The binder covered a largely helical face of an alginate lyase domain-containing protein from Pararhizobium antarcticum, where aliphatic and aromatic side chains lay between charged patches. It was a 67-residue minibinder that laid two helices across this surface.

Target sequence: MIAETATVIADLGSDPLVARDDRADIIAWLTEIGSDTIIYFETSAGPKTRRNNHRFWAGLALAQIGRFTNNDGFVDWAEETYNLGVCQIDENGMLPLELDRGGYARNYHVYALRPLLATQHVLEGLGRHPETHCPGAIDRLRTTTTMAIADDGFFERLTGLRQVALPDENTYVSALRLNRLFVF

Starting binder: MNEELKELLSIVYALYELIADIVDQIEMDADDDDPEDREENKELAAFFRKLARKAEKMIKKLMEKEQ

Backbone model:
Amino acid sequence: MIAETATVIADLGSDPLVARDDRADIIAWLTEIGSDTIIYFETSAGPKTRRNNHRFWAGLALAQIGRFTNNDGFVDWAEETYNLGVCQIDENGMLPLELDRGGYARNYHVYALRPLLATQHVLEGLGRHPETHCPGAIDRLRTTTTMAIADDGFFERLTGLRQVALPDENTYVSALRLNRLFVF
Amino acid sequence: MNEELKELLSIVYALYELIADIVDQIEMDADDDDPEDREENKELAAFFRKLARKAEKMIKKLMEKEQ
Repeated sequence: MIAETATVIADLGSDPLVARDDRADIIAWLTEIGSDTIIYFETSAGPKTRRNNHRFWAGLALAQIGRFTNNDGFVDWAEETYNLGVCQIDENGMLPLELDRGGYARNYHVYALRPLLATQHVLEGLGRHPETHCPGAIDRLRTTTTMAIADDGFFERLTGLRQVALPDENTYVSALRLNRLFVF
Repeated sequence: MNEELKELLSIVYALYELIADIVDQIEMDADDDDPEDREENKELAAFFRKLARKAEKMIKKLMEKEQ
């Protein structure tokens, strides 16, 4: 495998136009995905979707795409999304739009926390300082979410609804894989 | 396949799997009784399915160049 890989690299290394075309195709495709995502969330997405956990995952995707394609506009959008998200975290460390999910409130707080933390790390690696308007908010969400994972009754007492079981770690596998590929 | 192409293919495949997981999560939200939220989830899932089809096309294109 290693020897075969080295042979393939040597053969392709004599044709820089082929390698250059492939990279340009991927960058163009990623730019299209990033642009389409921004357009969807700013023009077509409903009022909850453009401000809840789905927006936060889009923000992470734009941070990673922007980092890879060297597109400051995409990174700016990701930073705007991060700040939009963390500034919704209330004094008790909760996200109101995720709390409104009733029996899924715990699940959606866990689901919302991960892209915010990942986006923060990507932005910091790019020399950004994303926690500007709402200092300490991300730590409050992390604390509350950790307590809710440890105490099955935490969100039941707050919502009056039994919480559905947390999904296993496989639910987050693709997000972790994406984060590892784009984070250095 | 060269190392740059392998890296690019890995990125595309990881994005495709992330999109697929997002669509699955949206579809698992079938317990939402609010008609407006249900319609928003349908539109969001359709958007991500469109992105997943674009990713499949890119994967096929890159695999054809492997030879």

None of these binders was made or assayed, so all structures and effects on binding are predictions. Each design was compared with the template, meaning the best design up to that point. Substituted residues always belong to the binder.

## Design 1: positions 3 and 18

Aspartate went in place of Glu3, which had no steady contact, and asparagine in place of Leu18, which rested on target Trp57, Ser174 and Ala175. The pair was predicted to be neutral and was not kept. Asp3 stayed free, while Asn18 met target Met1 and hydrogen-bonded to Thr5, perhaps offsetting the lost packing.

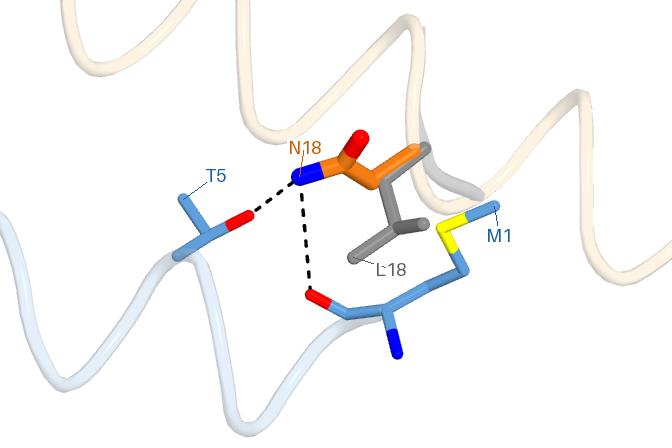
Asparagine (orange) in place of Leu18 (gray) near target Met1 and Thr5 (blue), with the old binder overlaid on the new pose. Throughout, dashed lines are the polar contacts of just the one model drawn; the text follows the consensus of the predictions, so the two can differ.

## Design 2: positions 1 and 17

This design had phenylalanine in place of Met1, which grazed target Leu12, and tryptophan in place of Glu17, which paired with target Arg177. Predicted binding was unchanged, and so was the template. Phe1 lay against target Pro16 and Trp17 found no lasting partner, so the Arg177 salt bridge seemed replaceable.

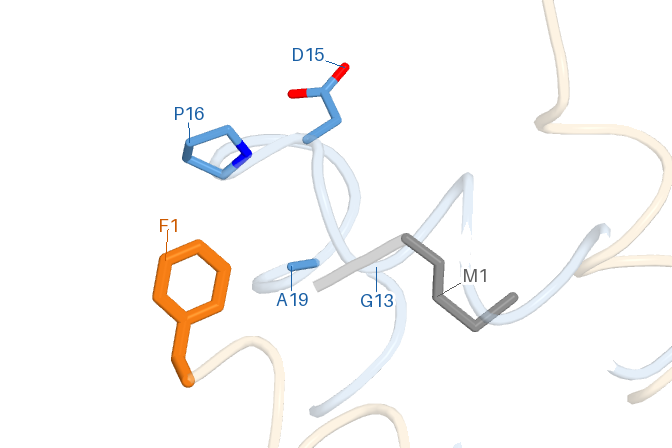
Phenylalanine in place of Met1 near target Pro16 and Ala19, with the old binder overlaid on the new pose.

## Design 3: positions 44 and 65

Isoleucine in place of Leu44 came with glutamate in place of Lys65. The leucine had touched target Tyr40, Thr49 and His54, and the lysine had paired with target Asp22 and Asp25. The calculation showed no preference, and the template stayed. Ile44 also reached target Phe41, while Glu65 faced the like-charged aspartates, so added packing and repulsion may have cancelled.

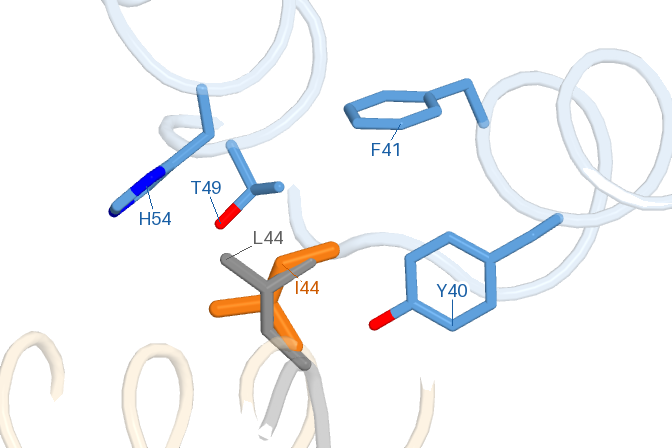
Isoleucine in place of Leu44 among target Tyr40, Phe41, Thr49 and His54.

## Design 4: positions 4, 8, 54 and 61

The first helix took asparagine in place of Glu4, a partner of target Arg23, and methionine in place of Leu8, which contacted target Arg23, Ile26 and Phe68. The second took asparagine in place of Lys54, which paired with target Glu32 and Asp36, and glutamine in place of Lys61, which paired with target Asp25.

The set was predicted to be harmless but was not adopted. In a shifted pose, Asn4 met target Leu17 and Val18, Met8 met target Leu12 and Ile26, Asn54 hydrogen-bonded to target Glu32, and Gln61 was free. The new contacts may have compensated for the lost salt bridges.

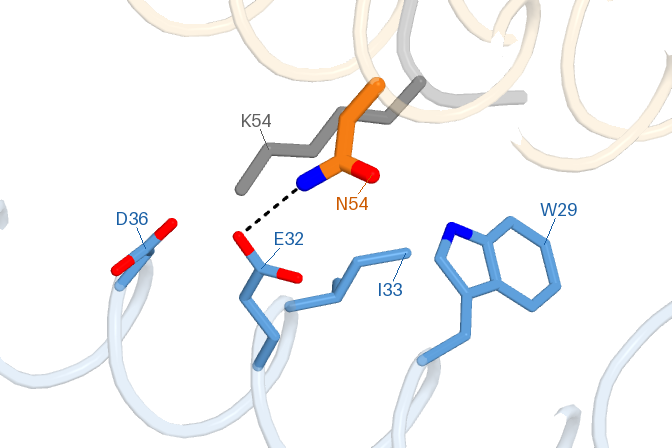
Asparagine in place of Lys54 near target Trp29, Glu32, Ile33 and Asp36.

## Design 5: position 47

Histidine went in place of Phe47, whose ring covered target Asp36, Thr37 and Tyr40. This was predicted to be deleterious. The binder could not be placed reliably, so a dislike of the smaller, more polar ring remained a guess.

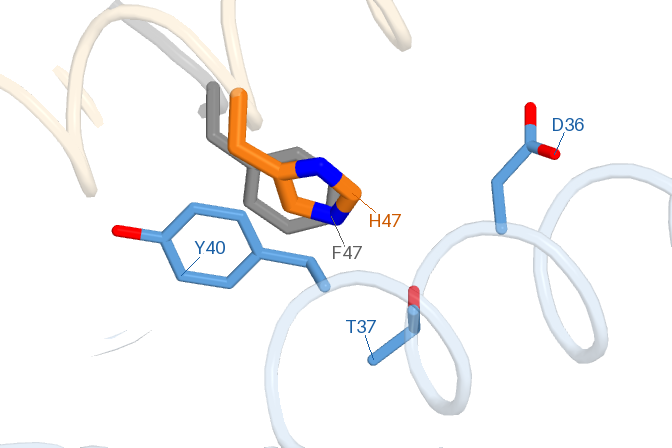
Histidine in place of Phe47, with target Asp36, Thr37 and Tyr40.

## Design 6: positions 18, 21, 28 and 29

The first helix received isoleucine in place of Leu18, alanine in place of Asp21, phenylalanine in place of Met28 and glutamate in place of Asp29. Leu18 had rested on target Trp57, Ser174 and Ala175, and Asp21 had hydrogen-bonded to that serine. Met28 had only brushed target Tyr104, while Asp29 had engaged target Arg101 and Tyr108.

Predicted binding was greatly improved, and this became the template. The binder shifted, bringing Ile18 onto target Leu60 and Ala61, and Ala21 onto target Trp57 with a backbone hydrogen bond to Tyr111. Phe28 lay against target Tyr104, Asn107 and Val164. Glu29 still met target Arg101 and Tyr108 and added a hydrogen bond to His54. Elsewhere, binder Leu15 and Phe48 gained nonpolar contacts. Better hydrophobic burial and the longer acid plausibly helped, but no substitution could be credited alone.

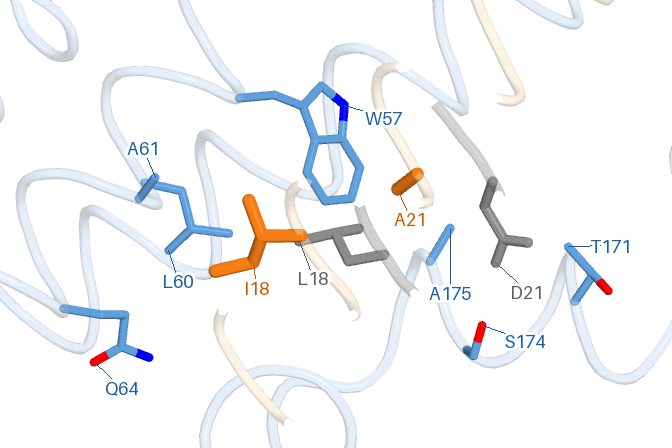
Isoleucine in place of Leu18 and alanine in place of Asp21, near target Trp57, Leu60, Ala61 and Ser174.

## Design 7: positions 32, 36, 37 and 59

Threonine went in place of Asp32, a loop residue against target Tyr104, and tyrosine in place of Asp37, which paired with target Lys48. Tryptophan went in place of both Glu36 and Ile59, which grazed target Lys48 and Ile9, respectively. The calculation strongly disfavored the set.

The pose moved and all the new aromatics found contacts, but Thr32 hardly reached the target. Salt bridges from binder position 37 to target Lys48 and from binder Asp33 to target Arg101 were gone, suggesting that bulk was a poor exchange for charge pairing here.

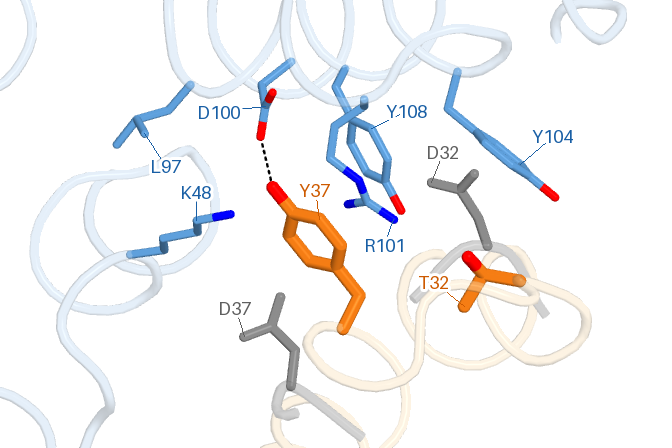
Tyrosine in place of Asp37 and threonine in place of Asp32, near target Lys48, Arg101 and Tyr104.

## Design 8: positions 8 and 26

Aspartate in place of Leu8, which contacted target Asp22, Arg23 and Ile26, accompanied histidine in place of Ile26, which leaned on target His54. The pair was computed to be unfavorable. Asp8 gained a salt bridge to target Arg23 but sat against nonpolar Ile26 and Phe68, and binder His26 scarcely reached target His54. Either charge burial or looser packing could have been responsible.

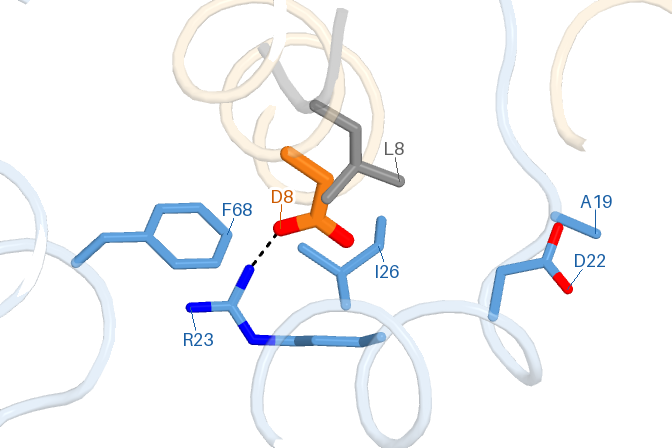
Aspartate in place of Leu8 near target Arg23, Ile26 and Phe68.

## Design 9: position 32

The loop took lysine in place of Asp32, beside target Tyr104. Predicted binding was reduced. Lys32 kept that contact, but binder Phe28 lost target Asn107. A positive charge probably suited the surroundings of target Arg101 poorly.

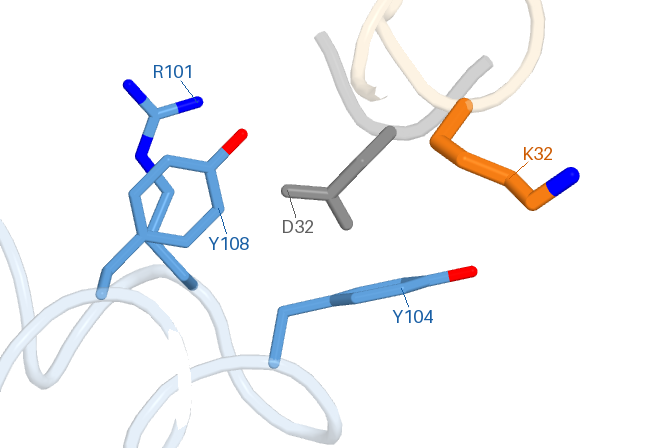
Lysine in place of Asp32 near target Arg101, Tyr104 and Tyr108.

## Design 10: positions 7 and 47

Aspartate went in place of Glu7, which paired with target Arg23, and tryptophan in place of Phe47, over target Asp36, Thr37 and Tyr40. Together they were predicted to be harmful. Both new residues kept the old partners, so the contacts did not explain the result.

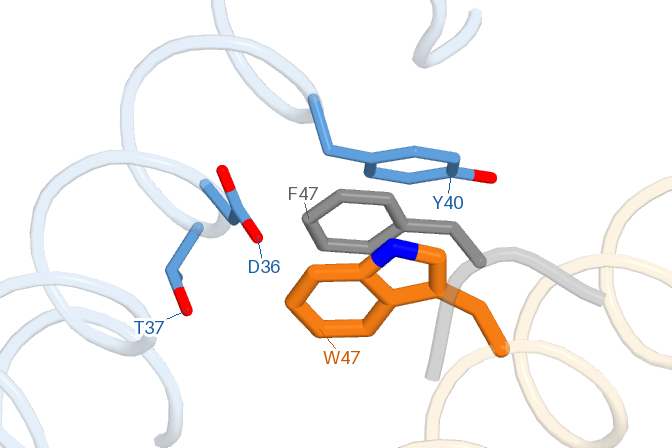
Tryptophan in place of Phe47, with target Asp36, Thr37 and Tyr40.

## Design 11: positions 28, 29, 37 and 66

This design carried arginine in place of both Phe28 and Asp37, glutamine in place of Glu29, and aspartate in place of the unengaged Glu66. Phe28 had covered target Tyr104, Asn107 and Val164, while Glu29 and Asp37 had paired with target Arg101 and Lys48, respectively.

Predicted binding was sharply reduced. In a shifted pose, Arg28 and Asp66 had no stable partners, and Gln29 kept the hydrogen bond to target His54 without the salt bridge. Arg37 paired with target Asp100 but lay close to Lys48 and Arg101. Lost aromatic packing and mismatched charge were the likely costs.

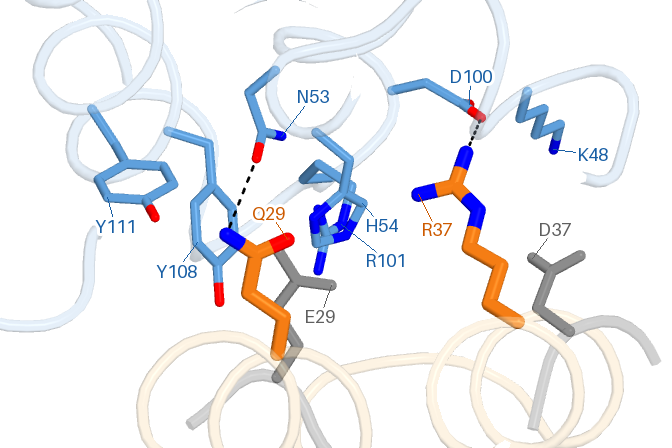
Glutamine in place of Glu29 and arginine in place of Asp37, near target Lys48, His54, Asp100 and Arg101.

## Design 12: position 40

Aspartate went in place of Glu40, which hydrogen-bonded to target Thr49 and the backbone of Gly46. The substitution was predicted to be beneficial and entered the template. The shorter Asp40 only skimmed target Tyr40 and Gly46, leaving the gain unexplained by contacts.

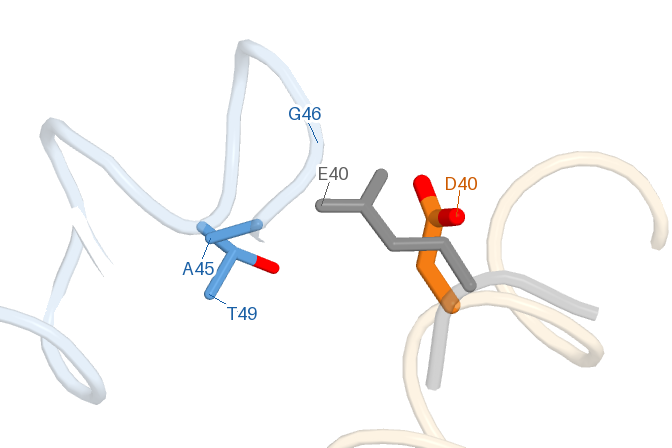
Aspartate in place of Glu40 near target Ala45, Gly46 and Thr49.

## Design 13: positions 8 and 54

Methionine in place of Leu8 came with arginine in place of Lys54. In this template, the leucine touched target Asp22, Arg23, Ile26 and Phe68, and the lysine lay on target Trp29. The calculation favored the pair, and both were carried forward. Met8 kept all those partners except Phe68, while Arg54 formed a salt bridge with target Glu32. That bridge may have helped, though neither substitution was tried alone.

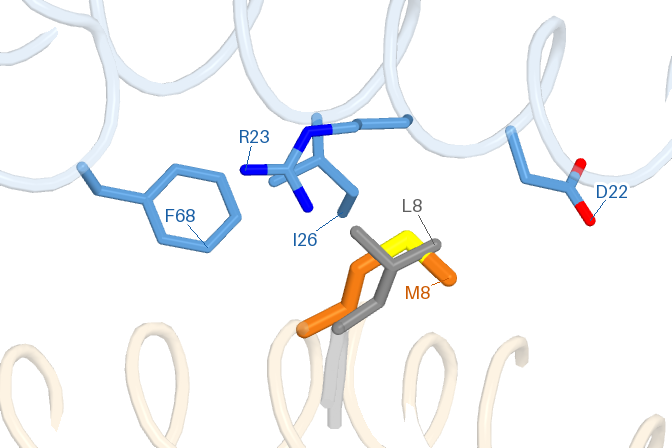
Methionine in place of Leu8 near target Asp22, Arg23, Ile26 and Phe68.

## Design 14: position 22

Methionine went in place of Ile22, which sat against target Trp57. It was computed to be unfavorable. Met22 touched target His54 as well as Trp57, so lost contact was not the explanation; perhaps the stiffer, branched isoleucine fitted better.

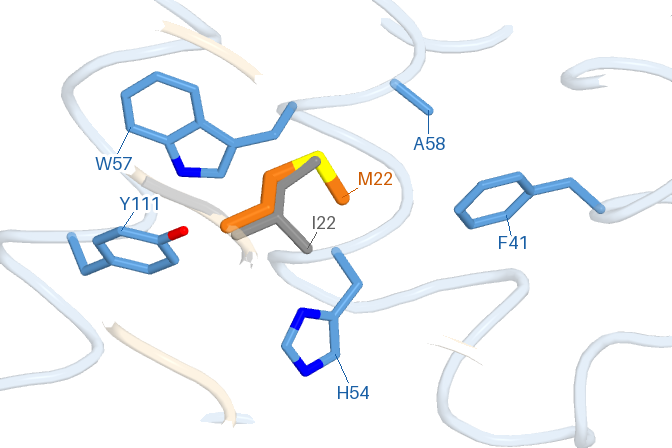
Methionine in place of Ile22 near target His54 and Trp57.

## Design 15: positions 7 and 59

Asparagine in place of Glu7, which engaged target Arg23 and Phe68, was combined with leucine in place of Ile59, which had no steady partner. The result was predicted to be deleterious. Leu59 remained free and Asn7 merely brushed target Phe68, making the lost Arg23 salt bridge a plausible cause.

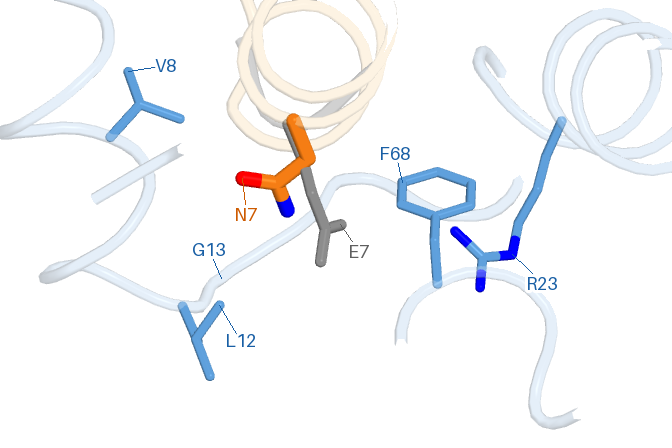
Asparagine in place of Glu7 near target Arg23 and Phe68.

## Design 16: positions 22 and 41

Methionine went in place of both Ile22, against target Trp57, and Asn41, which lightly touched target Thr49 and His54. This was predicted to be very harmful. Met22 stayed on target Trp57 and Met41 met target His54, but binder Leu15 and Phe28 lost target Ile65 and Asn107, respectively. The penalty exceeded that of Met22 alone, suggesting that Met41 added to it, possibly by crowding.

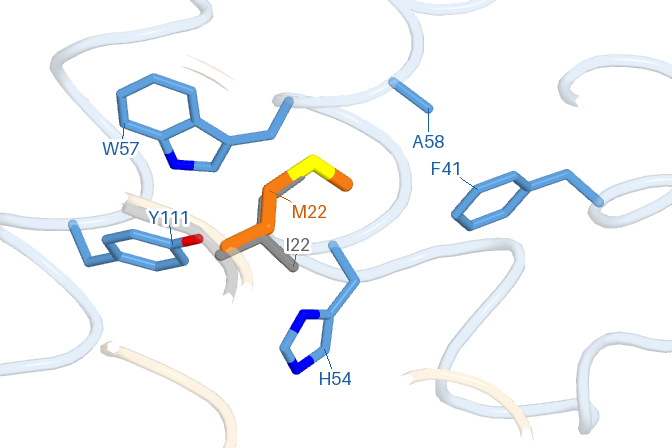
Methionine in place of Ile22, with target Phe41, His54, Trp57 and Tyr111.

## What the predictions favored

Design 13 was the best overall, with predicted binding greatly improved over the start. It carried the substitutions to Met8, Ile18, Ala21, Phe28, Glu29, Asp40 and Arg54.

Final binder: MNEELKEMLSIVYALYEIIAAIVDQIEFEADDDDPEDREDNKELAAFFRKLARRAEKMIKKLMEKEQ

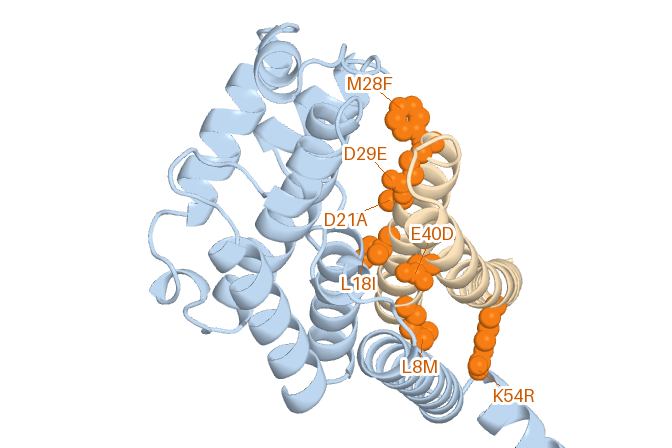
The final complex, with the target pale blue, the binder pale orange and side chains that differ from the start as orange spheres.

The predictions favored a nonpolar center, with binder Ile18, Ala21 and Ile22 around target Trp57, and binder Ile11 and Leu15 extending that strip. On the second helix, Leu44, Phe47 and Phe48 covered the region of target Tyr40 and Phe41, while Ala55 and Met58 covered target Trp29. Phenylalanine suited position 28, against target Tyr104.

Around this center, the calculation preferred complementary charges: binder Glu7 for target Arg23, Glu29 and Asp32 for target Arg101, Asp37 for target Lys48, and Arg54 for target Glu32. It also preferred the shorter acid at position 40.

Single substitutions argued against histidine at binder position 47, lysine at 32 and methionine at 22. Combined substitutions warned, less specifically, against aspartate at 8, methionine at 41, tryptophan at 47, shortening or neutralizing Glu7, and removing the acids that faced target Lys48 and Arg101.